# Fitting a minibinder to an M20/M25/M40 family metallo-hydrolase

This site asks a binder to satisfy an exposed strand backbone, cover a hydrophobic helical surface and accommodate the charged residues around both. The target was a metallo-hydrolase of the M20/M25/M40 family from Pseudomonadota, possibly a single domain of it. All structures and effects described here were computed by a predictive model and may not reflect real binding.

Target sequence: MDAIDAIEESTLQERLKTWRRHLHQHPETGFEEVNTSDYVARILTTLGLDVHRGIGGTGLVANLKAGTGTRAIGIRADMDALNIAEHAPGREHASRTPGKMHACGHDGHMSMVLGAAQLLAERKDFDGTVRFIF

Starting 68-residue binder: QDLFFFFISEEKDDNGDRKYDIKLYDDNGDLVAELIHHPDDDDDDDEFVVIVIKIVELLLKYLNSDFQ

Predicted complex (target, then binder):
Amino acid sequence: MDAIDAIEESTLQERLKTWRRHLHQHPETGFEEVNTSDYVARILTTLGLDVHRGIGGTGLVANLKAGTGTRAIGIRADMDALNIAEHAPGREHASRTPGKMHACGHDGHMSMVLGAAQLLAERKDFDGTVRFIF
Amino acid sequence: QDLFFFFISEEKDDNGDRKYDIKLYDDNGDLVAELIHHPDDDDDDDEFVVIVIKIVELLLKYLNSDFQ
């Protein structure tokens, strides 16, 4: 039991790092987050969530339902980056999009929400609906 | 019907150090829980798992009525 839990935490840590670094490398500004939205949607679809795209342009909502309860709870992360040039020589995951950077930490917020989605999809030990909003 | 909403923000504390502030609101807009996490600043990826686990635990507590 404890060894399995430790392995699951290590795997999640690797996924969170991979997701965050990809998002940091490929920032997109508001209403132009087409690739960010696609990346997030593909992850959520792979996790088995009910994904609805095209919300307010590039936004999306993914639903995870367990049991028969009608209670719902939402968790939100913004997808937009800023028009700021990243100056980070030697940083492997630095922005590869000239003049754009996730300077407000939204790449980290998206990764945390995706991580919550993974844990909840694996456990499903609740009665109601969780809505993951991007 | 009760709807709860998590909001995650990254802010600076009074000393200028980074913190993650996770707030849970009810459907009246009232703050019902708050989690503050101060990451170590030498590696911004290492704390994500801890934060995610705390978010899930709080979410399960408020979604599952047996924890009231």

The binder's first strand paired with target A72 and G74, while its helix lay across target L16, M112, L119 and L120. Every swap below is in the binder and was made on the running best, initially the starting design.

## L3Q/Y62R/S65M

Strand residue L3 grazed target A72, helix residue Y62 made a backbone hydrogen bond to target R71, and loop residue S65 grazed that arginine. In the prediction, L3Q/Y62R/S65M seemed to diminish affinity sharply. No reliable pose emerged. Charge repulsion between R62 and target R71 was one possible cause.

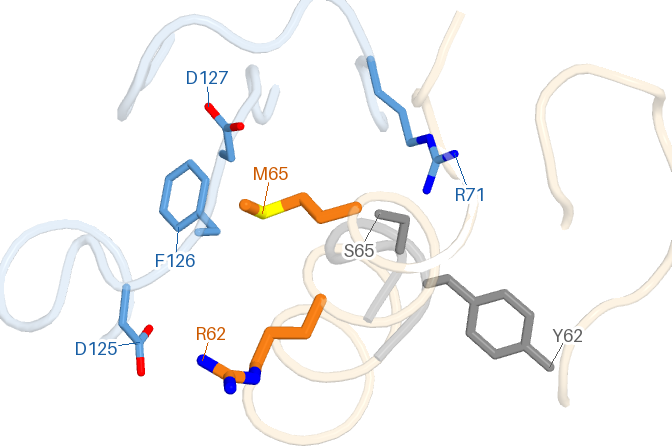
Y62R and S65M, laid onto the earlier pose near target R71, D125, F126 and D127, with old side chains gray, new ones orange and target residues blue. Dashes in these pictures mark polar contacts in a single prediction; only those that persist from model to model count as bonds in the text.

## F4H/D45Y/V52L

F4 paired with the target strand and touched I73. On the helix, D45 formed salt bridges with target R20 and R21, and V52 sat against target L16, M112, G115 and L119. Introducing F4H/D45Y/V52L gave much looser predicted binding. Without a trustworthy pose, the loss could not be traced to any one swap.

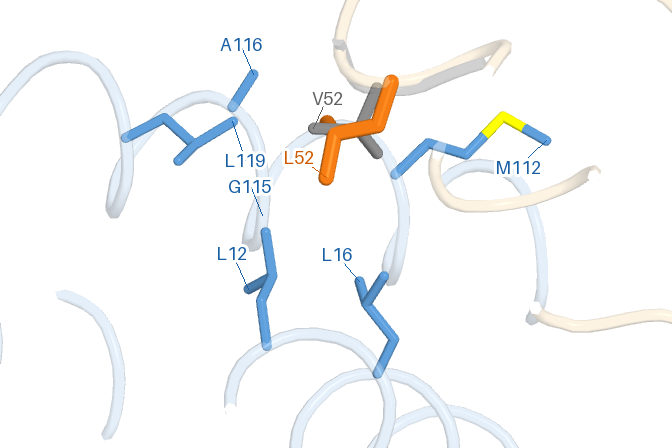
V52L among target L12, L16, M112, G115, A116 and L119.

## D44N/V49M

Loop residue D44 formed a salt bridge with target R20, and helix residue V49 touched target Q13 and L16. When D44N/V49M was modeled, the complex was essentially unaffected. N44 lost the bridge, while M49 extended to target E9 and L12. Either both changes mattered little or they canceled.

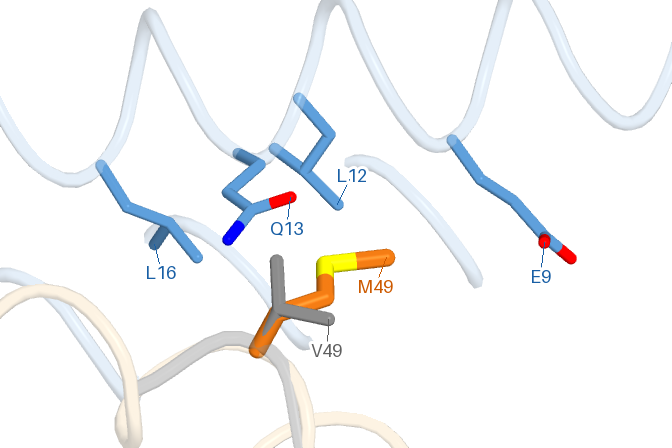
V49M beside target E9, L12, Q13 and L16.

## F6L/D45V/L60N

Strand residue F6 lay on target I73 and I75, D45 met target K17, R20 and R21, and helix residue L60 touched target L120, D125 and F126. This variant was predicted to bind far more tightly and became the running best.

L6 kept the backbone bond to target G74 and the contact with I75. V45 gave up the salt bridges but still rested on target K17, and N60 hydrogen-bonded to target D125. An amide plausibly suited that carboxylate better than leucine had, though no swap was tested alone.

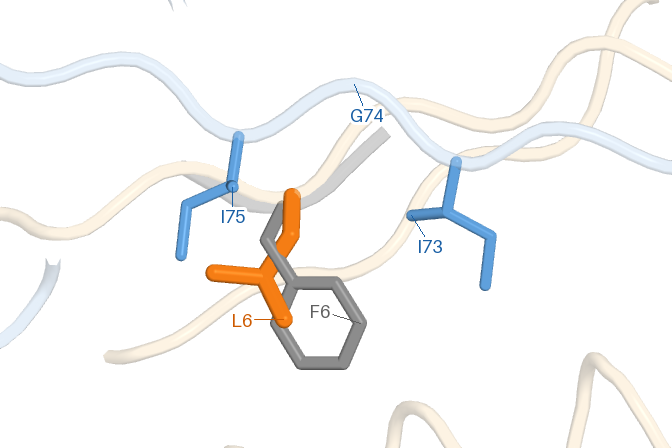
F6L against target I73, G74 and I75.

## F48V/L63D

On the helix, F48 covered target R20, G108, S111 and M112, and L63 touched target R71, I73 and F126. The computed binding call for F48V/L63D was a large loss. The pose shifted, moving V48 toward target L12, L16 and L119 and leaving D63 without a lasting partner. Removing hydrophobic bulk at both ends probably unseated the helix.

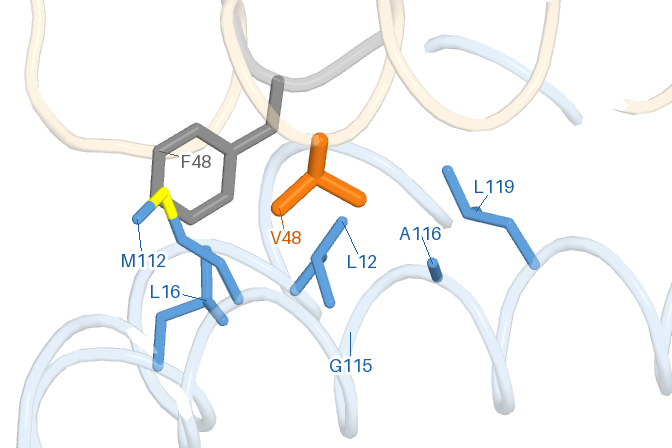
F48V near target L12, L16, M112 and L119, with the old binder laid onto the new pose.

## D46R/D66E

Helix residue D46 hydrogen-bonded to target Q13, while loop residue D66 had no regular contact. D46R/D66E seemed to leave predicted affinity intact. R46 only brushed Q13 and E66 stayed free, suggesting that the hydrogen bond was dispensable.

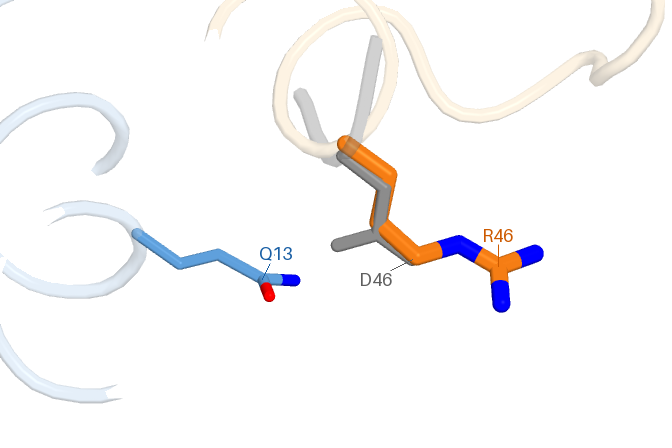
D46R beside target Q13.

## D2L/V45A/V52F

Strand residue D2 formed a salt bridge with target R71 and a backbone bond with A72. V45 touched target K17, and V52 met target L16, M112, G115 and A116. With D2L/V45A/V52F, modeled binding was much looser.

L2 lost the bridge, A45 still touched K17, and F52 traded target M112 and A116 for L12 and L119. Both enlargements at position 52 had come in poor variants, hinting at limited room beside the target's small glycine and alanine.

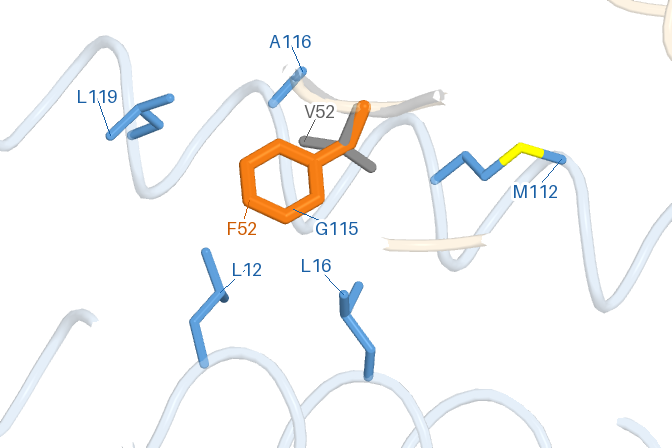
F52, from the V52F swap, near target L12, L16, M112, G115, A116 and L119.

## F4W/V56A

F4 lay on target R71 and I73, and helix residue V56 touched target M1, A116, L119 and L120. Modeling F4W/V56A left the complex about as stable. W4 preserved the packing and strand pairing, and A56 retained both leucines, which apparently sufficed.

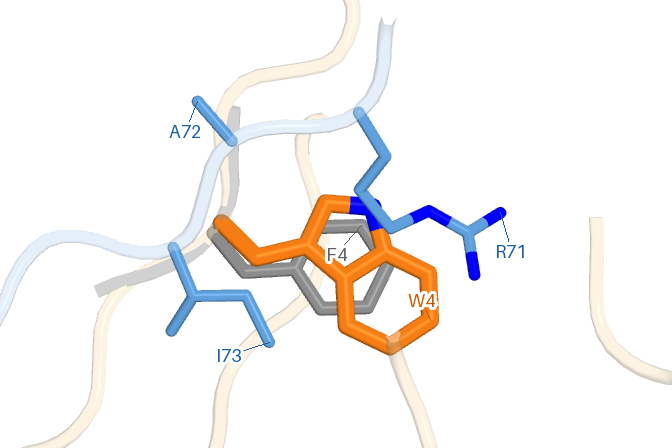
F4W beside target R71, A72 and I73.

## F5Y/V49M/L59M

Strand residue F5 rested on target G74, V49 on target E9, Q13 and L16, and helix residue L59 on target I73. The variant was expected to bind about as tightly as the running best. Y5 only grazed G74, M49 exchanged Q13 for L12, and M59 added target I75, L120 and V130. Wider hydrophobic contact brought no net benefit.

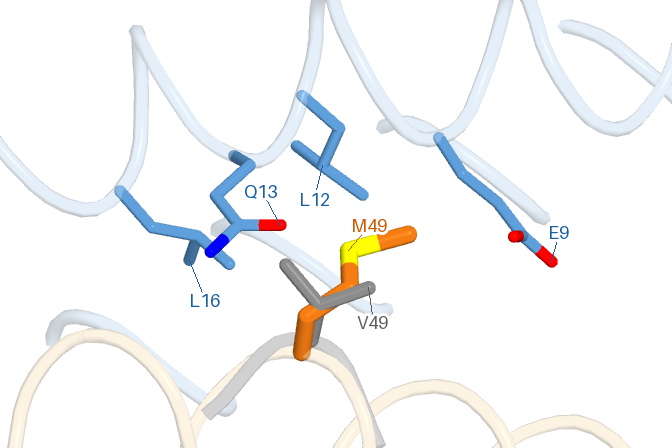
V49M near target E9, L12, Q13 and L16.

## D2F/L24S/D66E

D2 engaged target R71 and A72, second-strand residue L24 skimmed target I73, and D66 was free. The predicted call for D2F/L24S/D66E was a large loss. F2 still touched R71 but lost the salt bridge and backbone bond, while S24 and E66 made no lasting contact. A hydrophobic residue may have suited this strand end poorly, or serine may have weakened the binder's core.

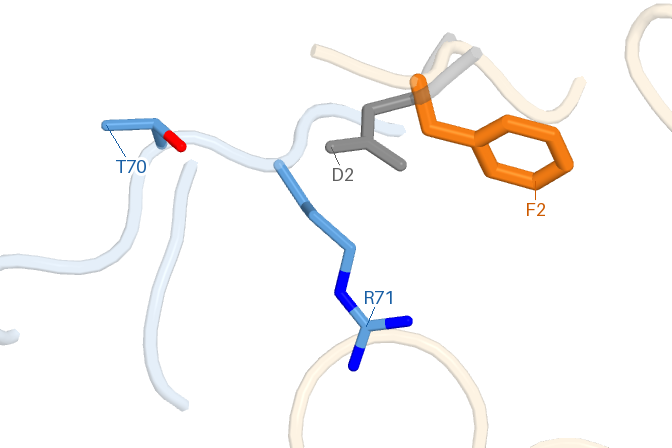
D2F beside target T70 and R71.

## L59T/N60S

L59 touched target I73, and N60 hydrogen-bonded to target D125. L59T/N60S appeared to preserve affinity in the model. T59 reached target I73, L120 and V130, and S60 kept the bond to D125, suggesting that either small hydrogen-bond donor could serve.

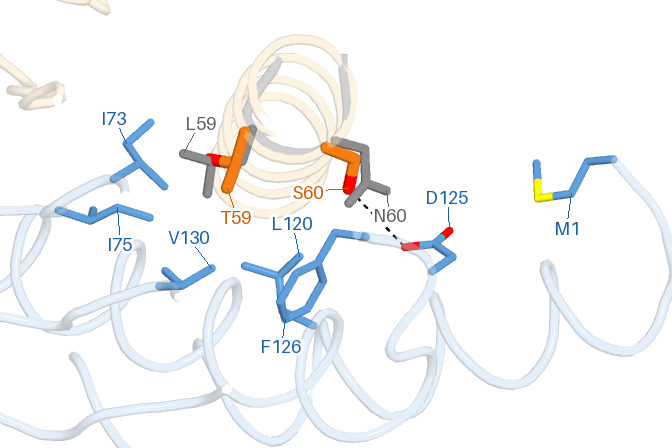
L59T and N60S near target I73, L120, D125 and V130.

## F4L/V56M

F4 covered target R71 and I73, while V56 met target M1, A116, L119 and L120. Introducing F4L/V56M loosened predicted binding. L4 kept the strand pairing but lost R71, and M56 retained only the leucines. Since A56 had shed the same contacts without penalty, the missing aromatic ring or methionine's bulk was a likelier cause.

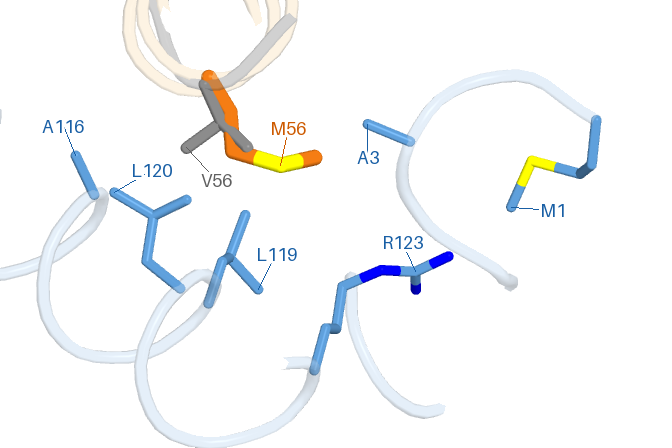
V56M near target M1, A116, L119, L120 and R123.

## I51K/D66E

Helix residue I51 lay against target M112, and D66 had no partner. When I51K/D66E was modeled, the complex was strongly destabilized. K51 still touched M112, and E66 grazed target R71. D66E had been tolerated alongside D46R, so a charge beside the hydrophobic methionine was the likelier problem.

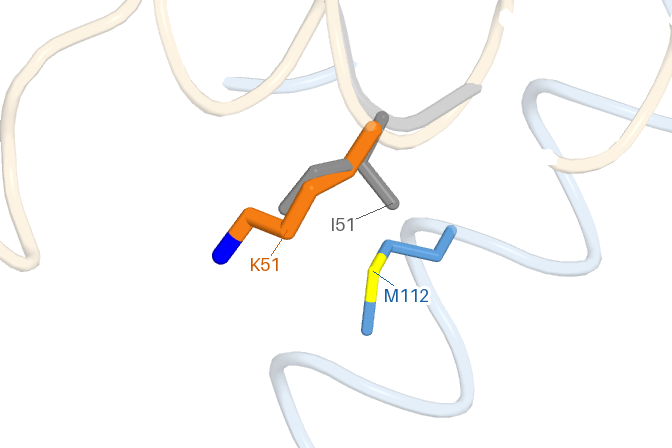
I51K against target M112.

## E10M/I51L

Strand residue E10 lightly touched target C104, G105 and H109, and I51 met target M112. This variant was predicted to bind less tightly than the running best. Both new residues kept those contacts, although binder I8 lost M112. Isoleucine's branched shape may have mattered, but the contacts did not settle the cause.

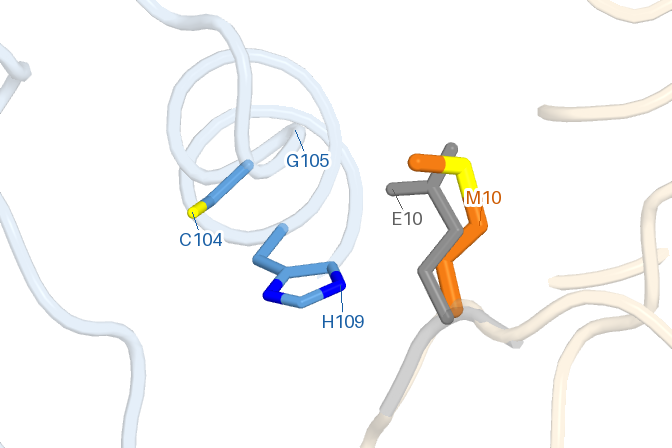
E10M near target C104, G105 and H109.

## D42P/L59T

Loop residue D42 had no persistent target contact, and L59 touched target I73. The computed call for D42P/L59T was a gain, and the variant became the running best.

P42 remained free, and T59 moved to target L120. Binder L6 added a backbone bond to target R76, while D2 lost its salt bridge. Because L59T with N60S had changed little, proline may have helped by stiffening the loop or removing one of its many acids.

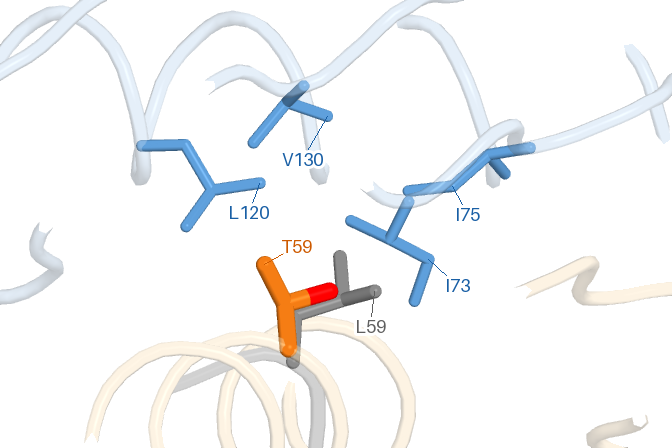
L59T near target I73, I75, L120 and V130.

## P39I/V49S

Third-strand residue P39 made no steady contact, and V49 touched target Q13. P39I/V49S seemed to enhance predicted affinity and was carried forward.

S49 hydrogen-bonded to target E9 and Q13 and also touched L12. Elsewhere, binder E10 bonded to target H109 and the P42 backbone to target R20. A hydroxyl probably suited this polar rim, though I39, still without target contact, could have steadied its strand.

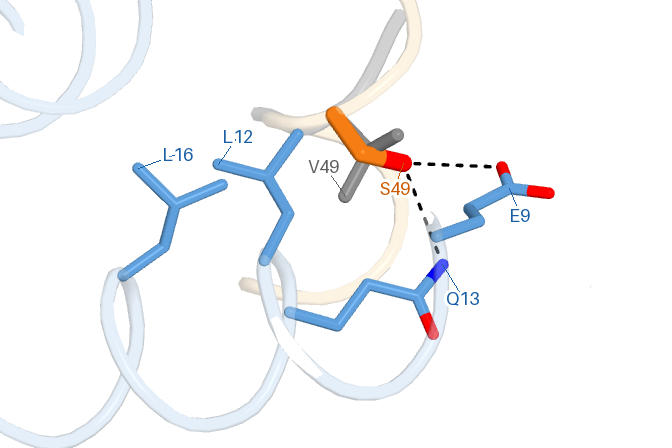
V49S beside target E9, L12, Q13 and L16.

## I8L/V56A

Strand residue I8 lay on target H109 and M112, and V56 on target M1, A116, L119 and L120. With I8L/V56A, predicted binding held steady. L8 kept both partners and A56 lost only A116, again suggesting that a small side chain sufficed at position 56.

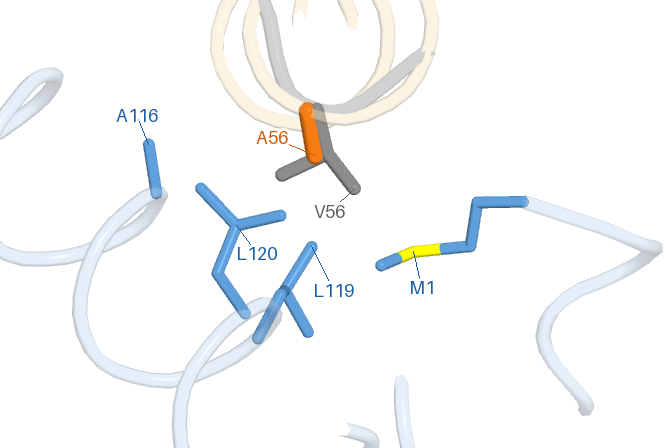
V56A near target M1, A116, L119 and L120.

## L3D/S9D/D46E

L3 touched target A72, strand residue S9 brushed target H109, and D46 contacted target Q13. The modeled complex was unaffected by L3D/S9D/D46E. D3 hydrogen-bonded to the A72 backbone as binder D2 let go of it, D9 lay free, and E46 kept Q13. These peripheral positions apparently tolerated acids.

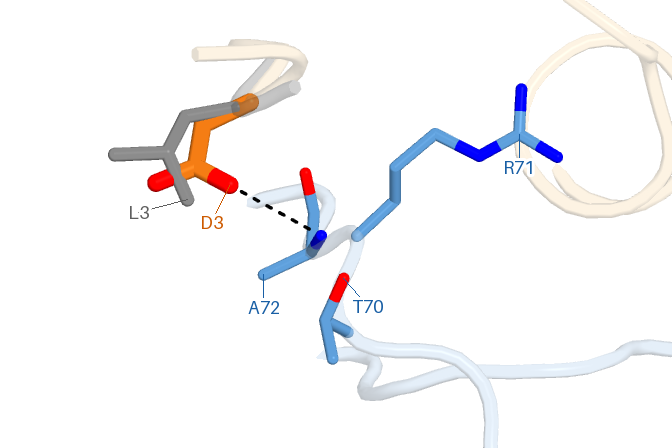
L3D beside target T70, R71 and A72.

## I53R/S65G

Helix residue I53 touched target I4, and the S65 backbone bonded to target R71. This variant was expected to bind about as tightly as the running best. R53 formed a salt bridge with target E9 and touched L119, while G65 only grazed R71. The new bridge may merely have offset the lost contacts.

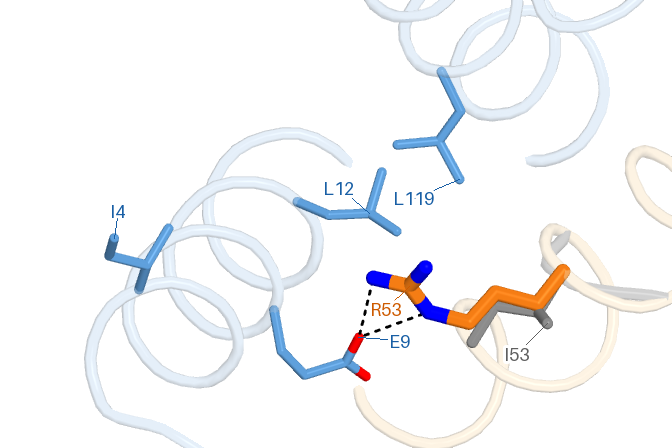
I53R near target I4, E9, L12 and L119.

## The resulting design and the target's preferences

The best design combined F6L/D45V/L60N, D42P/L59T and P39I/V49S. Its interface was confidently modeled, and its predicted binding was far better than the starting design's.

Final binder: QDLFFLFISEEKDDNGDRKYDIKLYDDNGDLVAELIHHIDDPDDVDEFSVIVIKIVELTNKYLNSDFQ

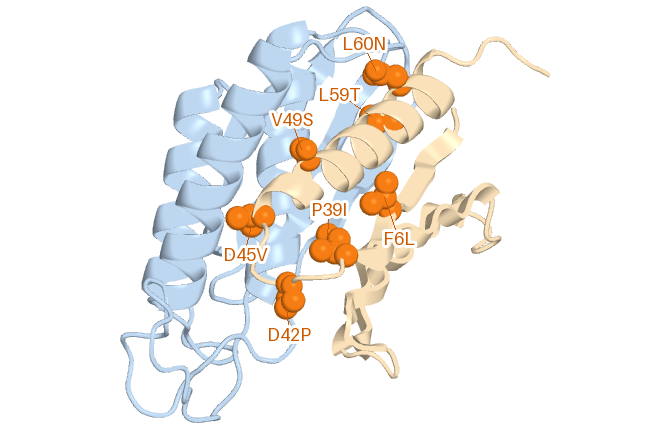
The whole final complex, with the target pale blue, the binder pale orange and side chains that differ from the start as orange spheres.

The predictions favor a strand that pairs with target A72, G74 and R76 through binder positions 2, 4 and 6. They favor aspartate at 2, phenylalanine or tryptophan at 4, leucine at 6, and isoleucine or leucine at 8.

On the helix, they favor hydrophobic F48, I51 and V52 around target M112, valine or alanine at 56, and L63 against target I73 and F126. At the rim, they favor small polar residues: serine at 49 for target E9 and Q13, and asparagine or serine at 60 for target D125. Valine at 45 and threonine at 59 fit as well, and P42 and I39 may help by shaping the binder itself.

Because swaps came in groups, the cautions are inferences. The predictions argue against enlarging position 52, placing a charge at 51 or 63, shrinking 48, or making 2 hydrophobic. Extra salt bridges and longer hydrophobic side chains did not reliably improve modeled binding.